User: The target is cassava's bifunctional inhibitor/plant lipid transfer protein/seed storage helical domain-containing protein.

Target sequence: MTGKKNSLWGFGLVVFIVMMSSASKTVHGFSCGEAVAALQPCLPFLKGNSRYLNVLCCVDIRAVSDKAATTEDRRNLCQCFKKAGTAAGVKPEKARQIPKKCLMKVPVPLDPTVDCTK

Starting nanobody, numbered sequentially: QVQLVESGGGSVQAGGSLRLSCAASGQTFSIKSLGWFRQAPGKEREGVAALYPRLGITYYADSVKGRFTVSLDNAKNTVYLQMNSLKPEDTALYYCAATDYFSVVDSDDDEDAYWGQGTQVTVSA

Structure prediction before any mutation:
Amino acid sequence: MTGKKNSLWGFGLVVFIVMMSSASKTVHGFSCGEAVAALQPCLPFLKGNSRYLNVLCCVDIRAVSDKAATTEDRRNLCQCFKKAGTAAGVKPEKARQIPKKCLMKVPVPLDPTVDCTK
Amino acid sequence: QVQLVESGGGSVQAGGSLRLSCAASGQTFSIKSLGWFRQAPGKEREGVAALYPRLGITYYADSVKGRFTVSLDNAKNTVYLQMNSLKPEDTALYYCAATDYFSVVDSDDDEDAYWGQGTQVTVSA
């Protein structure tokens, strides 16, 4: 029972609750907190703690990307990922590998150094 | 040690179908992912599709999603790639790969993966 995903209350759930201002602040049912928590499987690779990228990372990126349909949605998520990625220690060079490793176009980059006005 | 042998390649006209097979033998107990890669002349090897049996997940490159289906026959230790609606850009040497971890396999991880010798697929216009 130790090590269950549900024991991630400290960061996953807290980030969801605190970062989600509420469903009324989400454009398409996806708040910043929900998006960041969904990408948790990506963190070991993005922080440089694992050379292997978990496939659940790629699955979750597709789900989040599919919900970012408008330019405004993508800009909002970009700012969200930039702030969260900087705080979590995401390495830009690892983030830039994600599109190739996940075999997909990634319309909202995970690289915390990008210019989100695009 | 794991050995992978691909078969089922061939020539087909655009719009056609092929089914590739990858038979695994040896110490297959530790395999956690089974996937397909392809390499066209002059291009880098790229991932096509993968299957993660213990996770119940299949994963596809955007370029083949909806056209290709990966599946596994556990009794035969054989993974299949059903390729429908083939296009000339699908022309490549197709490789099977297997790993003992849950990552997406890419060409930079070949020391950590078992690879087959490849089977040629050619799609004419």

Reply: Every structure and binding effect here is a model's prediction, not a measurement.

User: Binder S103, in CDR3, rests against target Y52 and L53. Is binding preserved, improved or reduced following S103->V?

Reply: Reduced, by prediction, so the starting design remains the incumbent. No reliable pose emerges. Branched valine may fit this stretch of loop less easily than serine.

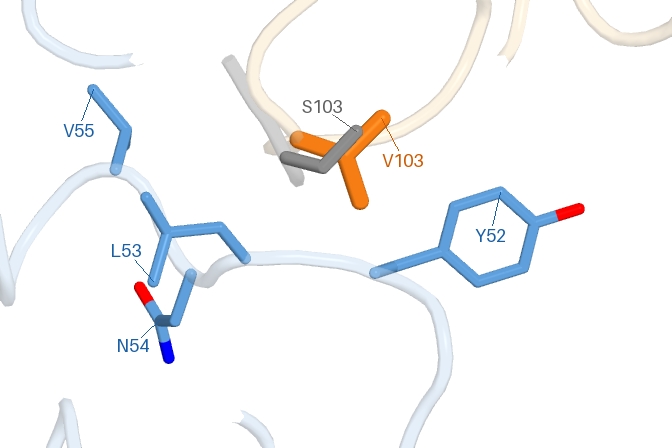
S103->V near target Y52, L53, N54 and V55, with the old side chain gray, the new orange and target residues blue. Each close-up shows one of several predicted models, with close polar atoms joined by dashes; the description keeps to bonds found in a majority of the models.

User: CDR3's D106 forms a salt bridge with target K101. Does the D106->E mutant bind less or more avidly?

Reply: About equally avidly, as modelled, so D106 stays. Glutamate keeps the bridge and lies against K101, suggesting that either acid's length serves.

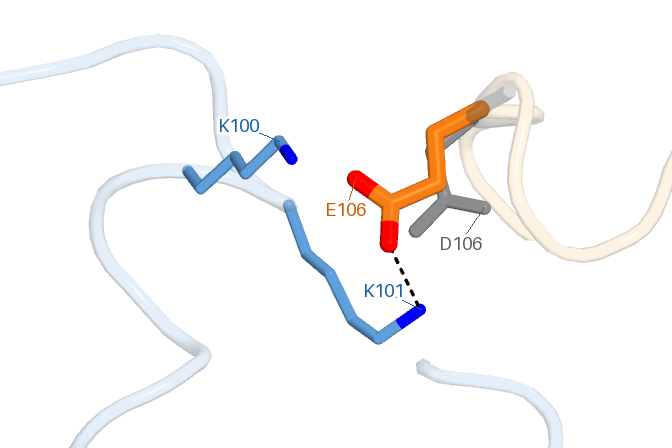
D106->E beside target K100 and K101.

User: In CDR3, Y101 and D112 both lean on target Y52, while D112 also hydrogen-bonds to it and pairs with target R51. What's the likely effect of Y101->R/D112->N?

Reply: Likely a gain in binding, making this the incumbent. Binder R101 still meets target Y52, and N112 keeps only the hydrogen bond. The contacts don't explain the gain, and neither substitution can be credited separately.

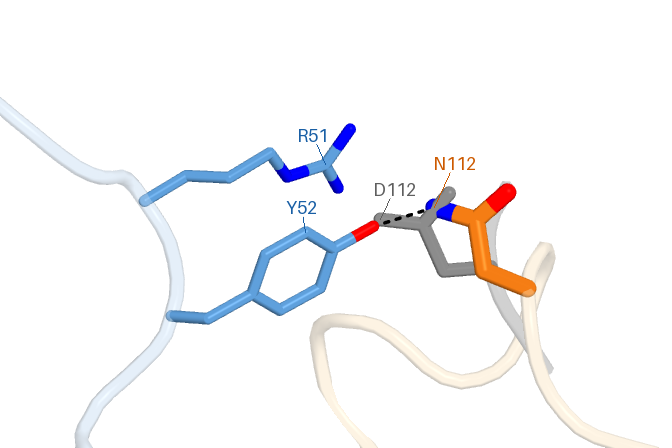
D112->N beside target R51 and Y52.

User: CDR3's D108 only grazes target K100. Does D108->L reduce affinity?

Reply: Yes, predicted affinity falls sharply, and D108 stays. Leucine finds no steady partner, while binder D109 loses its salt bridge to target R51 and binder N112 its hydrogen bond to target Y52. A greasy residue in this acidic stretch may rearrange the loop.

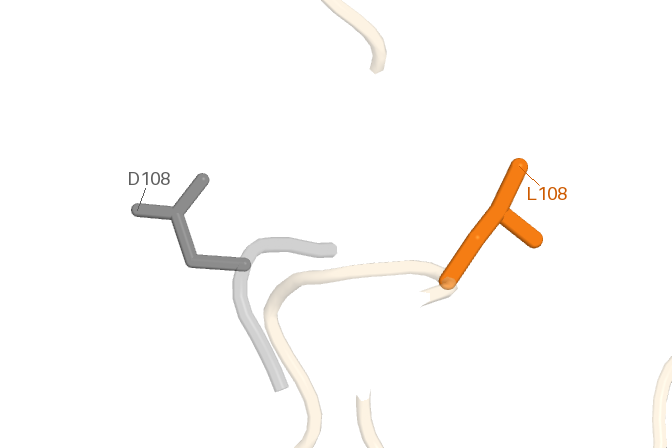
D108->L, with the old binder overlaid on the new pose and no target residue near enough to draw.

User: In CDR2, binder Y52 sits against target V55, which binder L55 just brushes. Suppose Y52->D/L55->I were introduced. What would happen?

Reply: Binding would probably weaken greatly, so the incumbent stands. The model cannot place this mutant reliably. Trading an aromatic ring for a charge beside nonpolar valine could be costly, though the substitutions aren't tested apart.

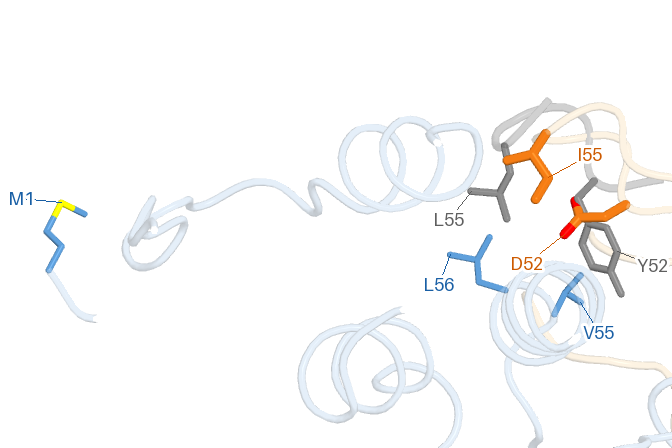
Y52->D/L55->I with target M1, V55 and L56.

User: CDR3's V104 touches target L53 and V55 and shares a backbone hydrogen bond with L53. Good or bad for binding: V104->I?

Reply: Good, the prediction says, and it joins the incumbent. Isoleucine keeps the backbone bond and the V55 contact. Binder Y59 gains contact with target V55, although binder D109 loses its bridge to target R51. The extra carbon may fill this hydrophobic patch better.

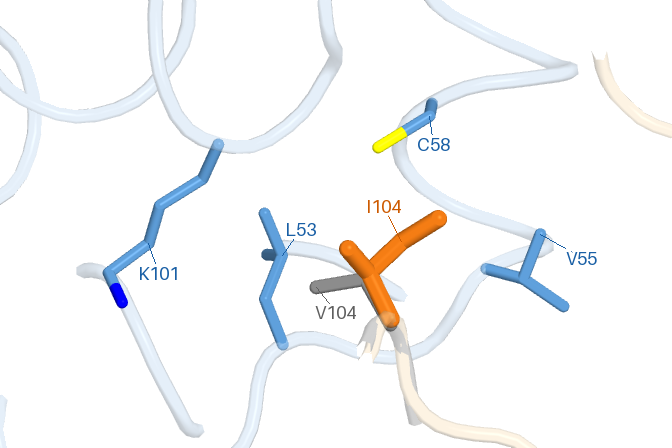
V104->I among target L53, V55, C58 and K101.

User: Binder Y52 contacts target V55. Binder Y59, also in CDR2, covers target V55, C58, V59, R62 and C102, hydrogen-bonding to C102's backbone. Is binding preserved, improved or reduced following Y52->F/Y59->R?

Reply: Predicted binding is reduced, and neither is kept. Phenylalanine still meets V55, but arginine retains only the hydrogen bond. Despite new contacts elsewhere, framework Y60, A61 and D62 lose interactions with target R62 or L103. Lost ring packing and repulsion from R62 are plausible causes, but F52 could contribute.

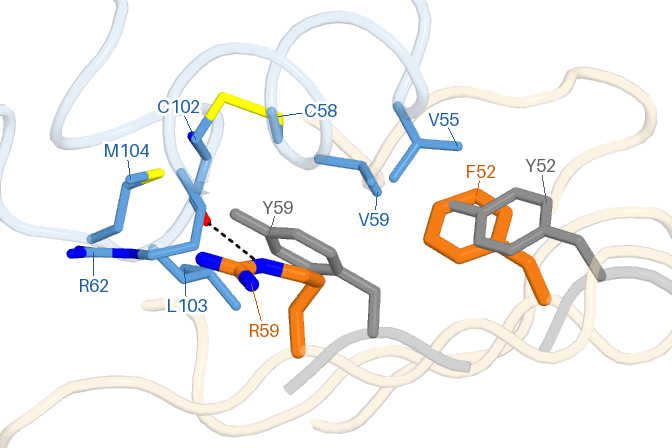
Y52->F/Y59->R with target V55, C58, V59, R62 and C102.

User: Binder R101 lies against target Y52, which binder N112 now only skims. Does R101->I/N112->M bind less or more avidly than the incumbent?

Reply: Less avidly, as computed, so it is dropped. Isoleucine still touches target Y52, methionine has no stable contact, and binder I104 loses its backbone bond to target L53. Together, the nonpolar replacements may shift CDR3.

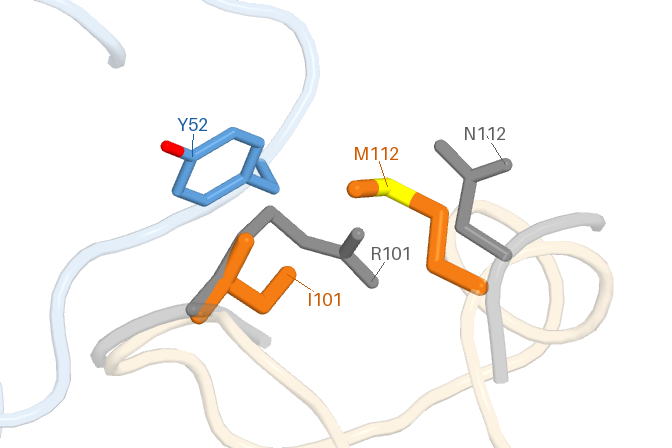
R101->I/N112->M around target Y52.

User: Binder S103 still touches target Y52. What's the likely effect of S103->P?

Reply: Likely a large loss in binding, so serine stays. There is no dependable pose to inspect, but proline's rigid ring could distort the neighbouring backbone that hydrogen-bonds to the target.

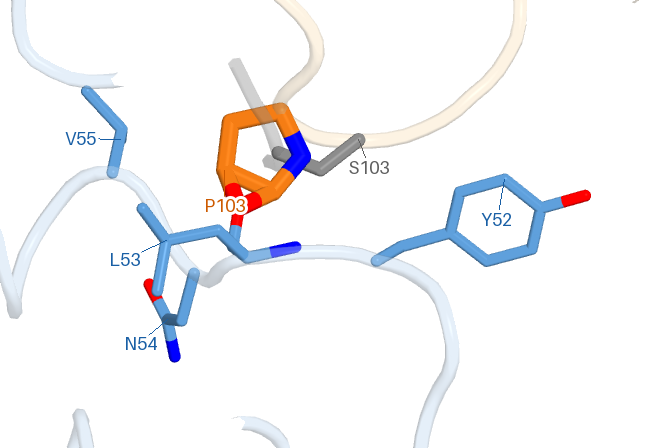
S103->P near target Y52, L53, N54 and V55.

User: Next to S103's contact with target Y52, binder I104 meets target V55 and bonds to target L53's backbone. Does S103->R/I104->F reduce affinity?

Reply: Yes, a steep drop is predicted, and the incumbent holds. Arginine reaches target Y52 and N54, while phenylalanine touches V55 but loses the backbone bond. Binder Y59 and F102 lose their hold on target V55, as does binder R101 on target Y52. The pair is probably too bulky.

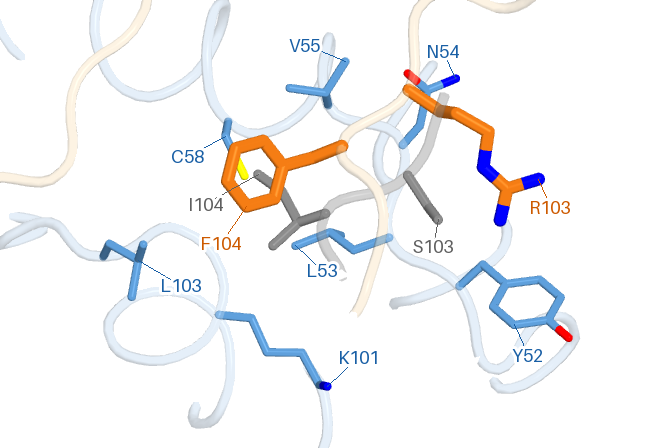
S103->R/I104->F with target Y52, L53, N54 and V55.

User: CDR3's D109 now hardly reaches target R51. What would happen with D109->N?

Reply: Probably little change in binding, and the incumbent stays. Asparagine's contact is just as faint, while binder E111 picks up a salt bridge to R51. The charge at 109 seems dispensable.

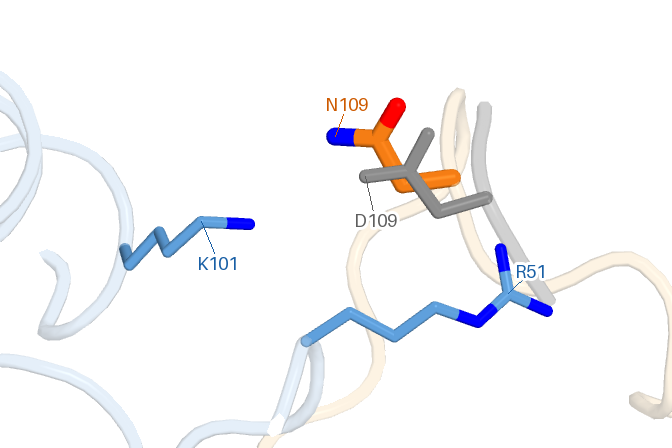
D109->N near target R51 and K101.

User: Binder Y59 spans target V55, C58, V59, R62 and C102. Good or bad for binding: Y59->W?

Reply: Very bad, by prediction, so tyrosine stays. Tryptophan keeps the hydrogen bond to C102's backbone, but its packing moves off target V55 and C102 onto L103 and M104. The larger ring may sit poorly, though the contacts don't explain so large a loss.

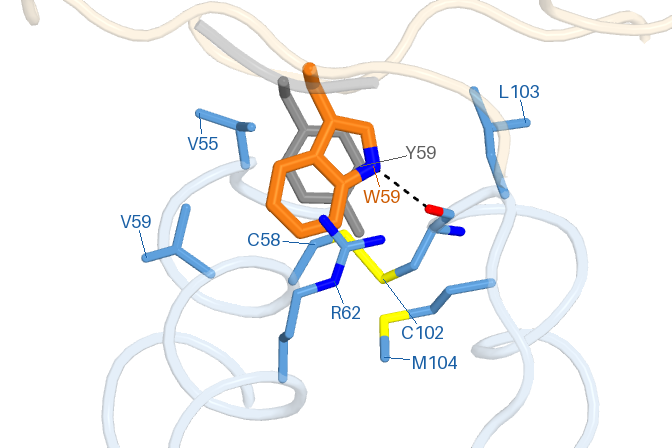
Y59->W among target V55, C58, V59, R62, C102, L103 and M104.

User: CDR3's F102 shares a backbone hydrogen bond with target V55, and binder D109 grazes target R51. Is binding preserved, improved or reduced following F102->N/D109->N?

Reply: Improved, as modelled, and both enter the incumbent. Binder N102 only brushes target N54 and V55, while N109 hydrogen-bonds to R51's backbone. Binder I104 adds contacts with target L53 and K101. Binder Y59 gains target L103 but gives up V55, V59 and the C102 bond. Since D109->N alone changes little, F102->N seems to matter, alone or in partnership, perhaps by letting the loop resettle.

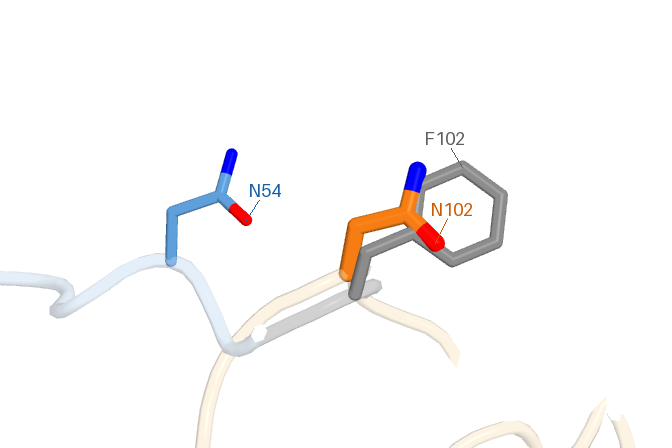
F102->N beside target N54.

User: Binder Y59 now rests on target R62 and L103, and CDR3's E111 pairs with target R51. Does Y59->T/E111->R bind less or more avidly?

Reply: Far less avidly, the model predicts, so it is discarded. No credible pose appears. Threonine lacks the ring's broad surface and arginine could repel R51, so either might be responsible.

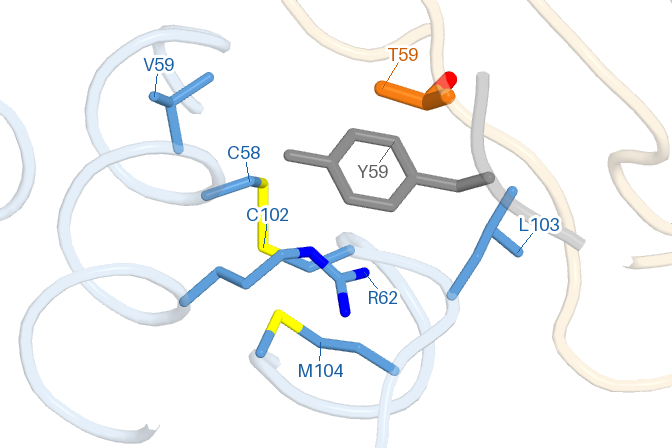
Y59->T with target C58, V59, R62 and L103.

User: Binder Y52 touches target V55, and E111 has that salt bridge to target R51. What's the likely effect of Y52->W/E111->M?

Reply: Likely a severe loss in binding, leaving the incumbent unchanged. Tryptophan still meets V55, but methionine finds no lasting partner. CDR2's contacts shift, and binder I104 stops packing against target L53 and K101. Added bulk, the missing bridge or both may be at fault.

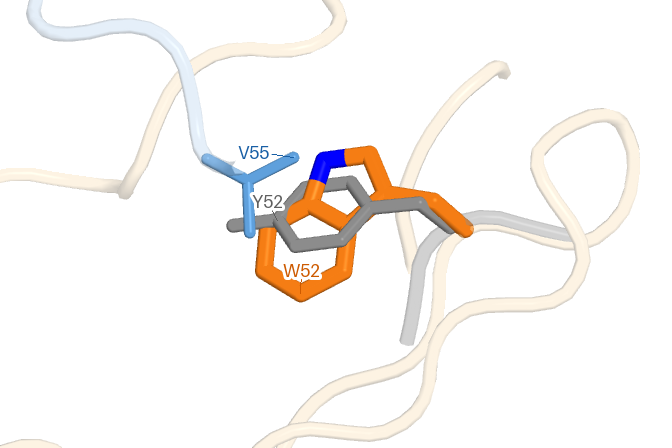
Y52->W beside target V55, with the old binder overlaid on the new pose.

User: Which design comes out best, and what does this target want?

Reply: The best carries Y101->R/F102->N/V104->I/D109->N/D112->N, all in CDR3. It has a confidently modelled interface and is predicted to bind far better than the start.

Its sequence: QVQLVESGGGSVQAGGSLRLSCAASGQTFSIKSLGWFRQAPGKEREGVAALYPRLGITYYADSVKGRFTVSLDNAKNTVYLQMNSLKPEDTALYYCAATDRNSIVDSDNDENAYWGQGTQVTVSA

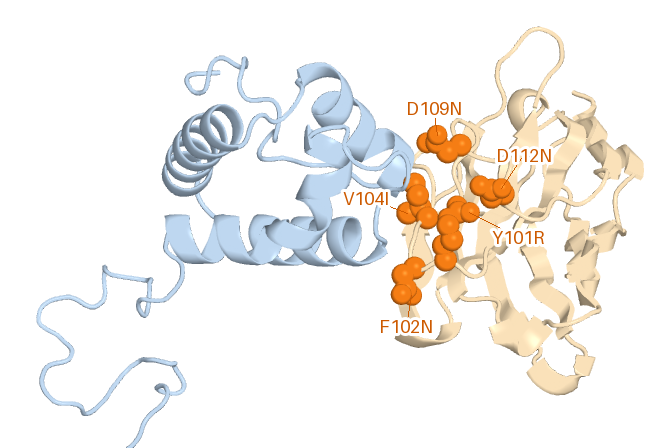
The final complex, with the target pale blue, the binder pale orange and substituted side chains as orange spheres.

The predictions favor a closely fitted hydrophobic centre. Binder I104 covers target L53 and V55 and bonds to L53's backbone. In CDR2, Y52 meets target V55, I57 meets target V59, and Y59 meets target R62 and L103.

Around that centre, they favor acids facing the target's positive charges: binder D106 and D108 with target K101, D62 with target K105, and E111 with target R51. Binder R101 and N112 engage target Y52, and N109 bonds to target R51's backbone, best accompanied by asparagine at binder position 102.

They favor keeping the binder's small S103 and both interface tyrosines in CDR2, and avoiding valine or proline at 103, tryptophan at 59 and leucine at 108. Paired substitutions also caution against crowding 103 and 104, making both 101 and 112 nonpolar, or removing the acid at 111.